# Nanobody replacements against a DUF3471 domain-containing protein

The target is a DUF3471 domain-containing protein from Spirosomataceae, possibly a single domain of it.

Target sequence: MKALFLSALLMYTSAAVSPVSAHNTPNQASAFITADDKELQQYAGTYTFTENGTFQKLTITVEKGELYGQVDSNESYKLVKQSEPDSYKSTSTYGSVYTFTRDPNTKAVTGFRMKIMDYNLEGKKDKQ

Starting nanobody, numbered sequentially rather than by an antibody scheme: QVQLVESGGGLVQAGGSLRLSCAASRRTVLIAVMAWFRQAPGKEREFVAKIFWLSGTTTYGDSVKGRFTISRDKGKNTVYLQMDSLKPEDTAVYYCAALSLRSLFSDNVEYDYWGQGTQVTVSS

Predicted complex (target, then binder):
């Protein structure tokens, strides 16, 4: 449809109304990824636990400005930013605390430490 | 994989004491909590006490507070239940249970491992 017909609508959206109009496709809301989402993407990906006999994989995802963590094939839980750098607490019942680790030179996220019930576990980010 | 074996049950007079032990063997998974439950004939299983494995933090059922003490020895992979001031109402089969660290990530947290039980009988 022509932009011309929507000229007033566009200016205004109109676009202001237009969150609905702009949503001709189901996922247009994702176009509003904030700077926070981009910052959180540095943590996203899969990680492999150092051998511990219990856990194998951690999956970190970003959804609507929030981090989510999934251990193995269990439920995914929101991770809430803590006051310490790179630190997040799971909203699961017993609340594991993740501290992401970085390469000291590149500052890239390379792994994690996880504290749960006074156990301290760790792992490395999988190569992409 | 955890195998739990209780011991220390028996017959004791009211007012007496017993100490139960539960040895955990074949530990291939991390354990979060060890607990004691009991079940008298015709009754539902009752929570008695639990201990968080690493911290040593304890919680007790109301009917046993002040009389029973749960403890553990991490080196022996063993949890204990010291039962003092025993009453006839304490007569039951006592079960040891363990909650794995893995189970904390499920929607329905239930103890994963159970012992076969040890009988405690308190006579008046």
């Amino acid at each position: 449809m022509k932009a011309l017909f929507l000229s007033a609508l566009l200016m205004y959206t109109s676009a202001a109304v237009s969150p609905v109009s702009a949503h001709n496709t189901p996922n247009q809301a994702s176009a509003f990824i904030t700077a926070d989402d981009k910052e959180l993407q540095q943590y996203a990906g899969t990680y492999t636990f150092t051998e511990n006999g219990t856990f194998q994989k951690l999956t970190i995802t970003v959804e609507k400005g929030e981090l989510y963590g999934q251990v193995d094939s269990n439920e995914s839980y929101k991770l809430v930013k803590q006051s310490e750098p790179d630190s997040y607490k799971s909203t699961s019942t017993y609340g594991s605390v993740y501290t992401f680790t970085r390469d000291p030179n590149t500052k890239a996220v390379t792994g994690f430490r996880m504290k749960i019930m006074d156990y301290n576990l760790e792992g490395k980010k999988d190569k992409q | 994989q955890v195998q739990l074996v209780e011991s220390g049950g028996g017959l004791v007079q009211a007012g007496g004491s017993l100490r139960l032990s539960c040895a955990a063997s074949r530990r291939t998974v991390l354990i979060a909590v060890m607990a004691w439950f009991r079940q008298a004939p015709g009754k539902e299983r009752e929570f008695v006490a639990k201990i968080f494995w690493l911290s040593g933090t304890t919680t007790y059922g109301d009917s046993v507070k002040g009389r029973f003490t749960i403890s553990r020895d991490k080196g022996k992979n063993t949890v204990y239940l010291q039962m003092d001031s025993l009453k006839p109402e304490d007569t039951a089969v006592y079960y040891c249970a363990a909650l794995s660290l893995r189970s904390l990530f499920s929607d329905n947290v239930e103890y994963d491992y159970w012992g076969q039980g040890t009988q405690v009988t308190v006579s008046s």

All structures and binding changes here come from a computational model judging predicted interfaces, and none is measured.

## Step 1: p.Ser55Gly

With p.Ser55Gly in the binder's CDR2 loop, predicted affinity decreases. Ser55 only grazes target Asp118, yet the glycine variant cannot be placed reliably on the target. So light a contact explains little, though serine may support a loop shape that flexible glycine holds less well. The starting design remains the current lead.

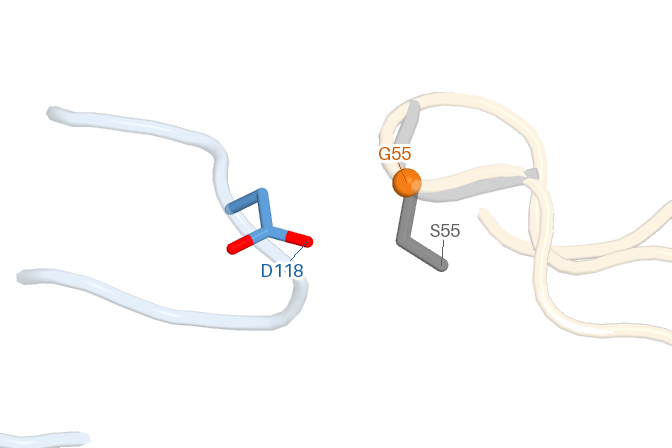
Close-up of p.Ser55Gly laid onto the earlier pose, with the old side chain in gray, the new residue in orange and target Asp118 in blue. Throughout, dashed lines are the polar contacts of just the one model drawn; the text goes by what most predictions agree on, which may be fewer bonds.

## Step 2: p.Phe105Met

The CDR3 replacement p.Phe105Met leaves predicted affinity about the same. Phe105 rests against target Phe55, Val71, Asn74 and Ile116, and methionine, also hydrophobic, exchanges Asn74 for Met114. Binder Arg102 gains contact with target Phe55 and a salt bridge to target Asp72, while binder Asp107 leaves the like-charged target Glu75 and hydrogen-bonds to target Thr93. These attractive-looking changes bring no net benefit, and the replacement is not kept.

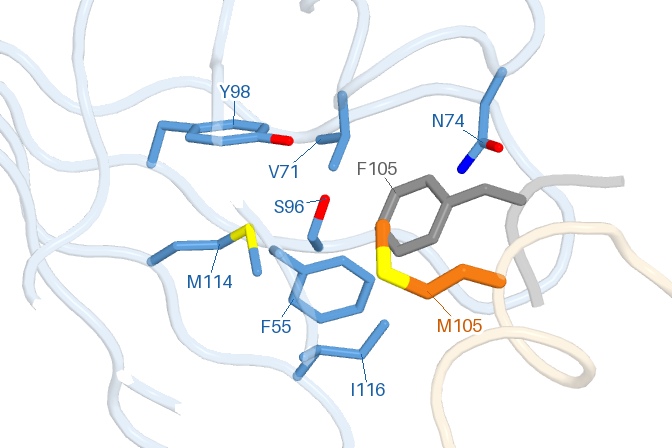
The p.Phe105Met site among target residues including Phe55, Val71, Asn74, Met114 and Ile116.

## Step 3: p.Phe52Leu/p.Trp53Leu/p.Arg102Ser

Spanning CDR2 and CDR3, p.Phe52Leu/p.Trp53Leu/p.Arg102Ser is roughly level with the current lead by the score. Binder residue 52 moves from target Met117 to Asp118, residue 53 loses its faint contact with target Tyr119, and Ser102 lacks arginine's hydrogen bond to the target Thr54 backbone. As the binder shifts, its Leu30 stops leaning on Thr54 and its Val33 reaches Met117. The new contacts may offset the losses, but nothing is carried forward.

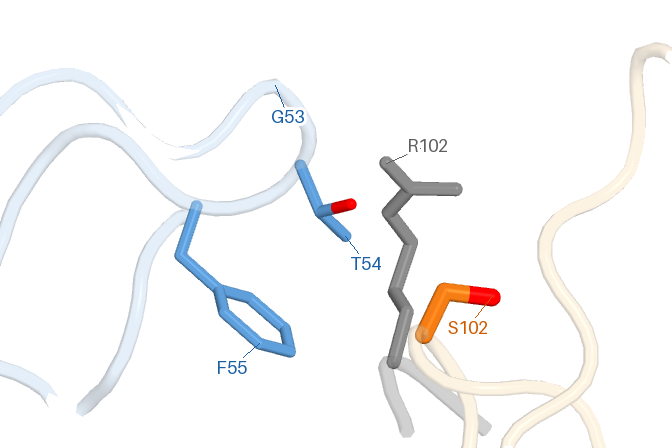
Close-up of p.Arg102Ser beside target Gly53, Thr54 and Phe55.

## Step 4: p.Ser55Thr

The CDR2 replacement p.Ser55Thr makes predicted affinity fall sharply. Threonine retains serine's hydroxyl, but the model finds no convincing bound arrangement. Since glycine also does poorly, this position may be sensitive to backbone preferences, which a β-branched side chain alters. The marginal contact with target Asp118 hardly accounts for the loss, and Ser55 stays.

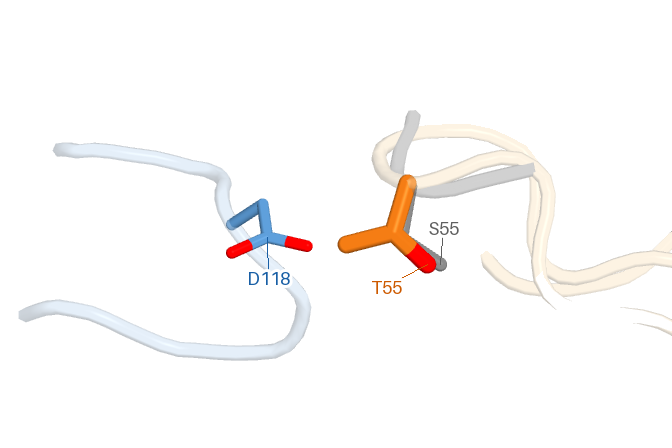
The p.Ser55Thr variant laid onto the earlier pose, near target Asp118.

## Step 5: p.Leu101Tyr

In CDR3, p.Leu101Tyr is expected to hurt. Leu101 nestles among target Phe55, Ile116, Met117 and Tyr119, a largely hydrophobic patch well suited to leucine. The tyrosine variant has no dependable placement, plausibly because a larger, rigid ring with a polar tip fits that space poorly. The current lead keeps leucine.

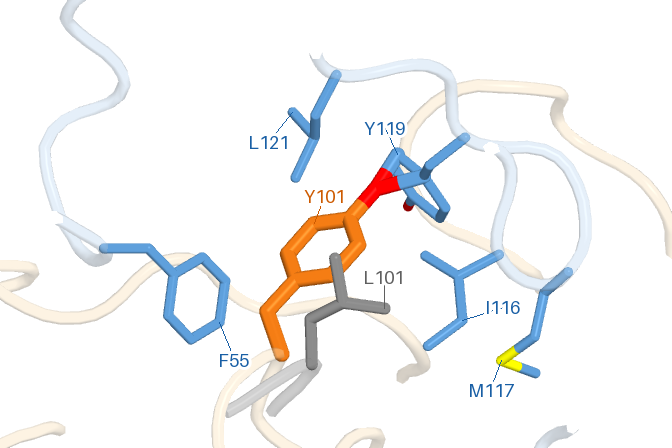
Close-up of p.Leu101Tyr with target Phe55, Ile116, Met117, Tyr119 and Leu121.

## Step 6: p.Ile31Asp/p.Phe52Leu/p.Leu104Lys

With a change in each CDR, p.Ile31Asp/p.Phe52Leu/p.Leu104Lys is far less likely to bind, by the model. In the current lead, Ile31 makes a backbone hydrogen bond to target Tyr119, Phe52 touches target Met117, and Leu104 lies against target Tyr94, Ile116 and Met117. The variant's binding geometry is uncertain. Burying a charged lysine in that greasy patch is a likely cost, but no replacement is isolated, and all are dropped.

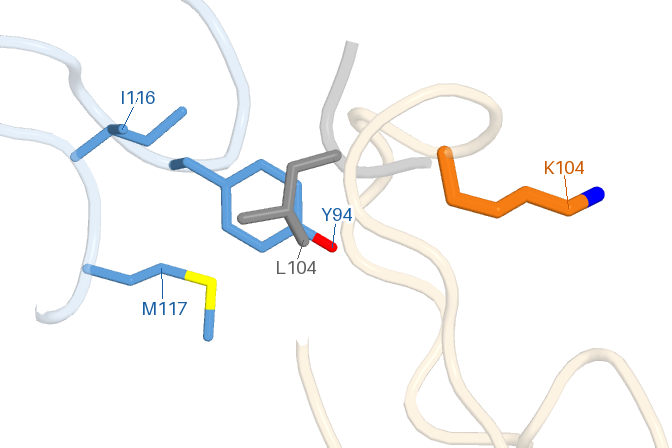
The p.Leu104Lys site with target Tyr94, Ile116 and Met117.

## Step 7: p.Leu30Pro/p.Leu104Val/p.Asn108Ser

With p.Leu30Pro/p.Leu104Val/p.Asn108Ser, predicted affinity increases. In CDR1, Leu30 contacts target Thr54, Tyr119 and Leu121 and makes a backbone hydrogen bond to Thr54, whereas proline only brushes Thr54 and Tyr119. In CDR3, the shorter Val104 keeps target Ile116 and Met117 but releases target Tyr94. Ser108 forms a backbone hydrogen bond with that tyrosine, where asparagine had no lasting contact.

The binder also repositions, bringing its Val33 onto target Met117 and giving its Leu54 and Ser55 backbone hydrogen bonds to target Asp118. The benefit may come from this overall fit and cannot be assigned to one replacement. This variant becomes the current lead.

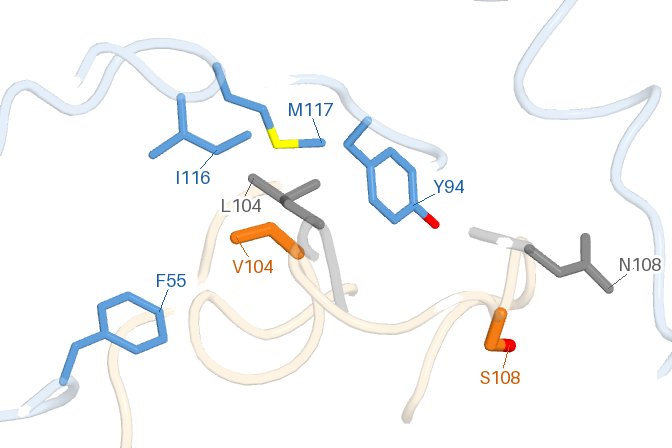
Close-up of p.Leu104Val/p.Asn108Ser with target Phe55, Tyr94, Ile116 and Met117, the old binder laid onto the new pose.

## Step 8: p.Tyr111Phe

The CDR3 replacement p.Tyr111Phe is superior by the score and joins the current lead. Neither ring contacts the target consistently, so removing the hydroxyl presumably acts indirectly, perhaps through loop shape. In the adjusted pose, binder Thr28 makes a backbone hydrogen bond to target Thr54, which binder Val29 also touches. Binder Ala32 takes over from Val33 against target Met117, and the CDR2 backbone bonds to target Asp118 disappear.

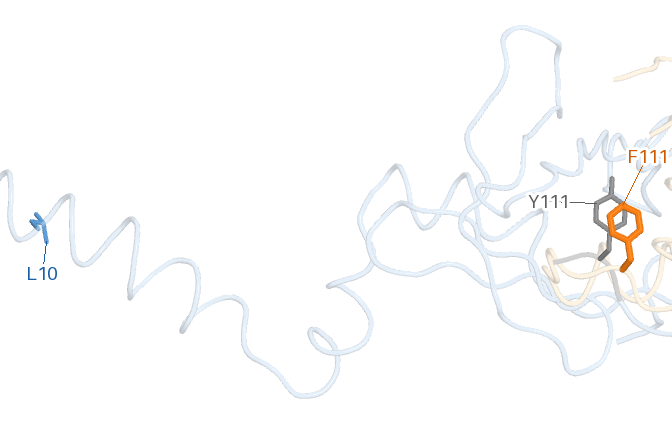
The p.Tyr111Phe site, drawn with target Leu10.

## Step 9: p.Ile31Val/p.Leu54Arg/p.Leu99Ile

Altering all three CDRs, p.Ile31Val/p.Leu54Arg/p.Leu99Ile is expected to hurt badly. Val31 preserves the backbone hydrogen bond to target Tyr119. Arg54 stays against that tyrosine and trades packing for a backbone bond at target Asp118, while Ile99 touches target Met117 as well as Tyr94. The binder moves, however, and its Thr28, Pro30 and Ala32 lose interactions as its Val33, Phe52 and Ser55 gain them. Disturbing CDR1 may be the cost, though the responsible replacement is unclear. None is kept.

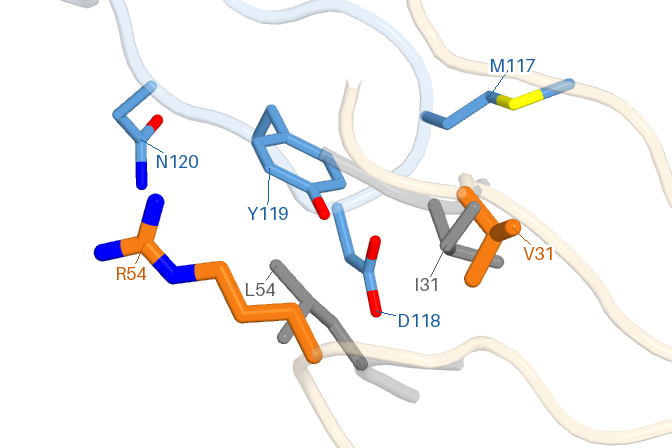
Close-up of p.Ile31Val/p.Leu54Arg with target Met117, Asp118, Tyr119 and Asn120.

## Step 10: p.Val104Trp

With p.Val104Trp in CDR3, predicted affinity decreases greatly. In the current lead, Val104 sits against target Tyr94, Ile116 and Met117, but with tryptophan the model cannot settle on a complex. Both leucine and valine are accommodated here, which suggests that the indole is too bulky despite being hydrophobic. Valine is retained.

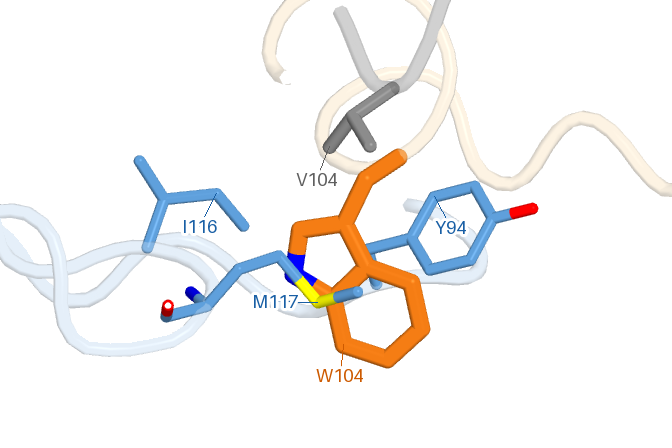
The p.Val104Trp variant laid onto the earlier pose, with target Tyr94, Ile116 and Met117.

## Step 11: p.Leu99Gly

At the start of CDR3, p.Leu99Gly is far inferior by the score and is discarded. Leu99 leans on the ring of target Tyr94, and without its side chain no trustworthy pose emerges. Glycine probably both removes useful nonpolar surface and loosens the base of the loop.

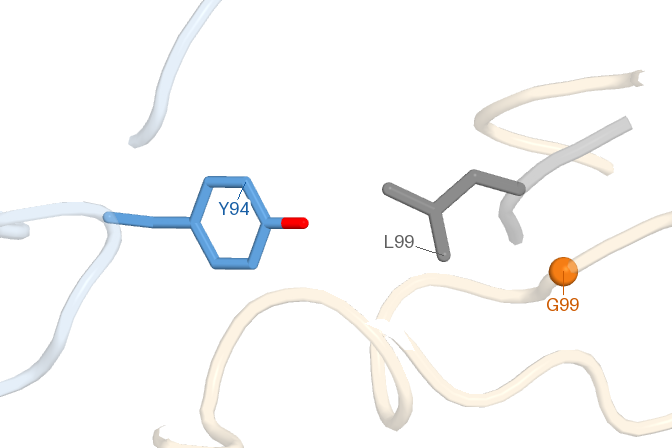
Close-up of p.Leu99Gly next to target Tyr94.

## Step 12: p.Trp53Leu

Made alone, the CDR2 replacement p.Trp53Leu causes predicted affinity to fall steeply. Trp53 merely skims target Tyr119, so direct contact does not explain why the variant's placement becomes uncertain. The same replacement is tolerated in step 3, alongside other changes and in an earlier design. Any structural support from tryptophan therefore seems to depend on the surrounding sequence. Trp53 stays.

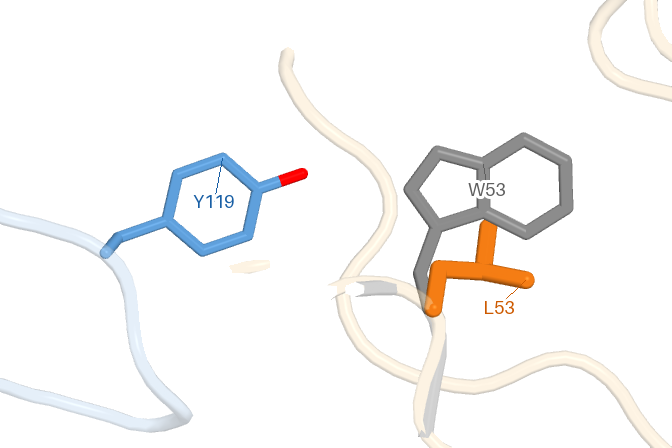
The p.Trp53Leu variant laid onto the earlier pose, beside target Tyr119.

## Step 13: p.Asp107Asn

The CDR3 replacement p.Asp107Asn makes the nanobody less likely to bind, by the model. Asp107 now lies against target Tyr77, Ser92 and Thr93, hydrogen-bonding to Tyr77 and to both the side chain and backbone of Thr93. Asparagine reproduces these contacts, so they do not explain the difference. A charged carboxylate may simply accept those hydrogen bonds better than a neutral amide. Aspartate is kept.

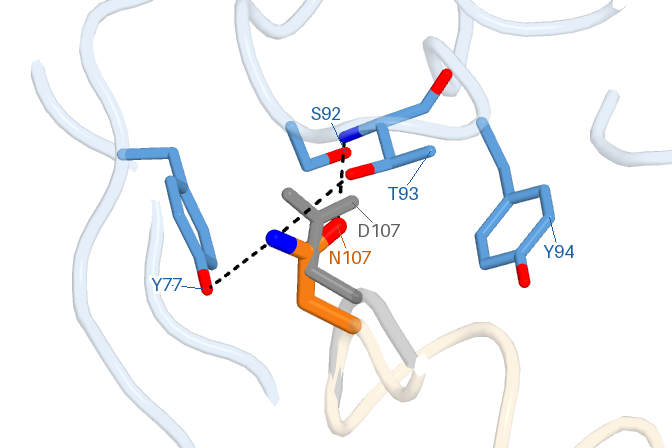
Close-up of p.Asp107Asn with target Tyr77, Ser92, Thr93 and Tyr94, the old binder laid onto the new pose.

## Step 14: p.Ser106His

With p.Ser106His in CDR3, predicted affinity falls a long way. Serine makes only glancing contact with target Asn74, whereas histidine presses against it and forms a hydrogen bond. Elsewhere, binder Ser55 gains a backbone bond to target Asp118, and binder Leu101 loses target Met117. The larger residue may strain the loop, but the contacts do not clearly explain so large a loss. The current lead is unchanged.

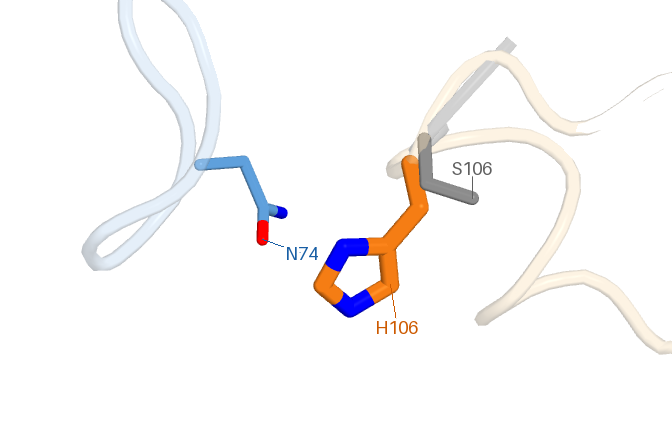
The p.Ser106His site near target Asn74, the old binder laid onto the new pose.

## Step 15: p.Leu54Met/p.Leu101Ala/p.Asp107Thr

The CDR2 and CDR3 combination p.Leu54Met/p.Leu101Ala/p.Asp107Thr is greatly inferior by the score. Met54 has a backbone bond to target Asp118 in place of leucine's packing. Ala101 retains target Tyr119 but loses Phe55, Ile116 and Met117. Thr107 gives up aspartate's hydrogen bonds and only grazes target Glu75 and Tyr77. The binder also shifts, losing CDR1 contacts at residues 28 to 30 while gaining others. Both hydrophobic and polar losses probably contribute, in unknown shares, and the set is rejected.

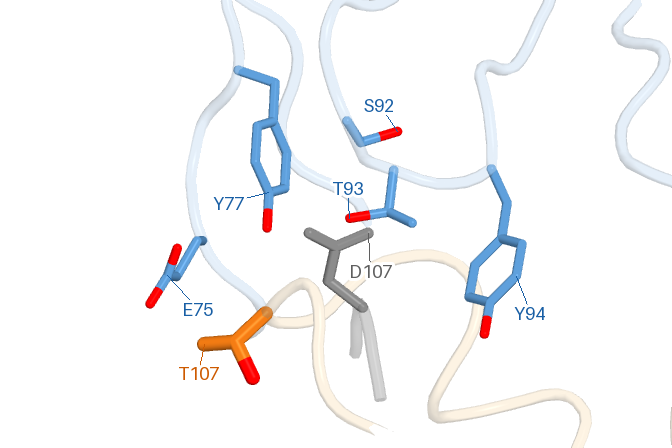
Close-up of p.Asp107Thr with target Glu75, Tyr77, Ser92, Thr93 and Tyr94.

## Step 16: p.Ala32Phe

In CDR1, p.Ala32Phe is expected to hurt severely. Alanine touches target Met117, and phenylalanine additionally reaches target Tyr94 and Tyr119. Although binder Ser55 and Phe105 also gain contacts in the altered pose, binder Leu101 leaves target Ile116 and Met117, and binder Thr28 loses its bond to target Thr54. The ring appears to crowd out existing packing, and alanine stays.

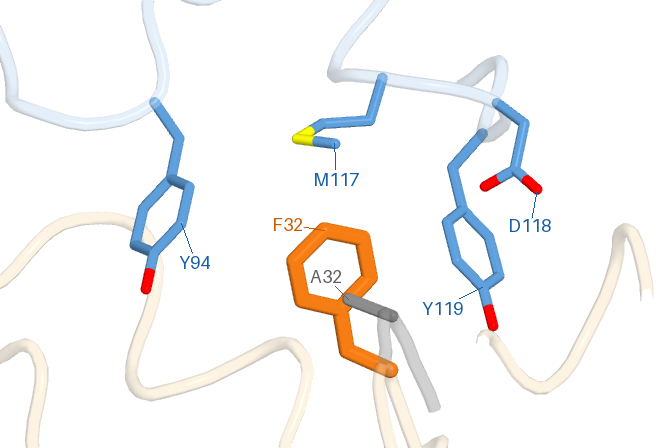
The p.Ala32Phe site with target Tyr94, Met117, Asp118 and Tyr119.

## Step 17: p.Phe105Met

When p.Phe105Met is made in CDR3 of the current lead, predicted affinity rises. Methionine keeps phenylalanine's contacts with target Phe55, Val71 and Met114, while giving up Ile116 and Leu121. The binder resettles, and its Arg102 hydrogen-bonds to the target Thr54 backbone as its Thr28 and Val29 lose their interactions with that residue. Binder Leu101 also leaves target Met117.

This replacement is neutral in step 2, so flexible methionine may suit the pocket better only after the intervening changes. It is carried forward.

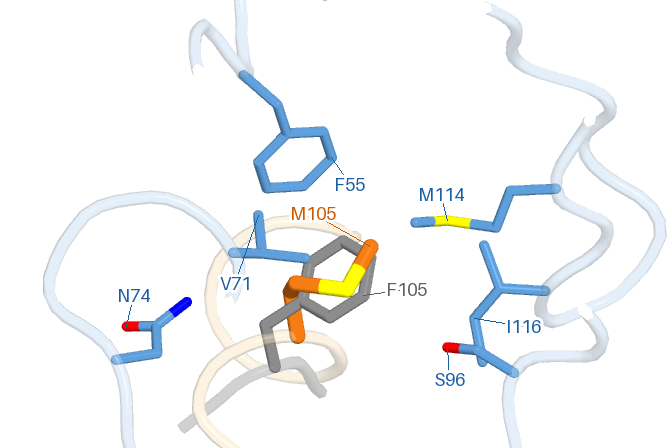
Close-up of p.Phe105Met with target residues including Phe55, Val71, Met114 and Ile116, the old binder laid onto the new pose.

## Step 18: p.Leu54Asp

The CDR2 variant p.Leu54Asp is much less likely to bind, by the model. Like leucine, aspartate lies against target Asp118 and Tyr119, but it brings a negative charge close to that of Asp118. Repulsion probably outweighs both its new backbone bond to Asp118 and a new contact between binder Met105 and target Ile116. Leucine is retained.

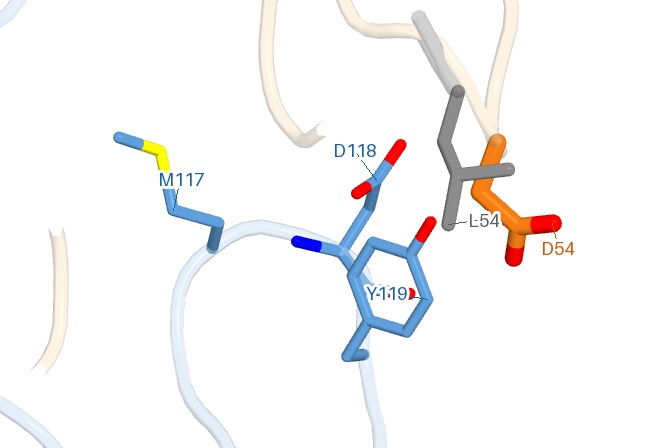
The p.Leu54Asp site with target Met117, Asp118 and Tyr119.

## The final design and what the target wants

The best design comes from step 17 and carries p.Leu30Pro/p.Leu104Val/p.Phe105Met/p.Asn108Ser/p.Tyr111Phe. Its predicted affinity is far above that of the starting nanobody, and its interface is modelled with confidence.

Final sequence: QVQLVESGGGLVQAGGSLRLSCAASRRTVPIAVMAWFRQAPGKEREFVAKIFWLSGTTTYGDSVKGRFTISRDKGKNTVYLQMDSLKPEDTAVYYCAALSLRSVMSDSVEFDYWGQGTQVTVSS

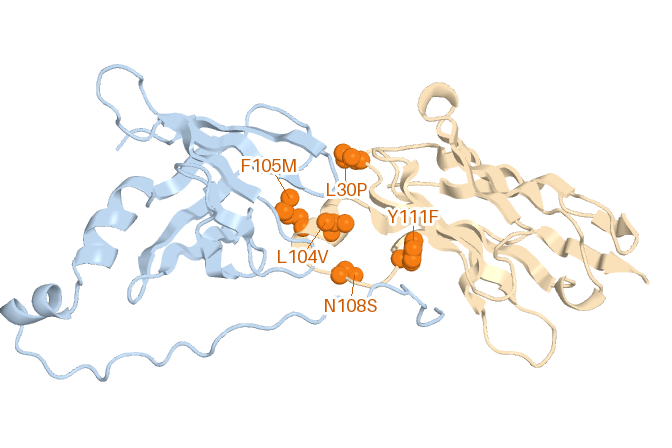
The whole final complex, with the target in pale blue, the binder in pale orange and side chains that differ from the start as orange spheres.

The predictions favor medium-sized hydrophobic side chains in CDR3. Binder Leu99, Leu101 and Val104 together cover target Phe55, Tyr94, Ile116, Met117 and Tyr119, while binder Met105 fits against target Phe55, Val71 and Met114. Polar contacts accompany this core: binder Asp107, preferred over asparagine, bonds to target Tyr77 and Thr93, binder Ser108 makes a backbone bond to target Tyr94, and binder Arg102 bonds to the target Thr54 backbone.

The other loops mainly engage target Met117 to Tyr119. Here the favored binder has Pro30, a backbone bond from Ile31, a small Ala32, aromatic Phe52 and uncharged Leu54. The model also prefers binder Trp53, Ser55, Ser106 and Phe111, although they make little or no direct contact.

The predictions argue against large rings at binder positions 32, 101, 104 and 106, glycine at 55 or 99, threonine at 55, and negative charge at 54. Extra contacts are an unreliable guide, since new backbone bonds to target Asp118 appear in several much poorer variants. What the model favors is a fit that preserves the hydrophobic core and the loop shapes that seem to support it.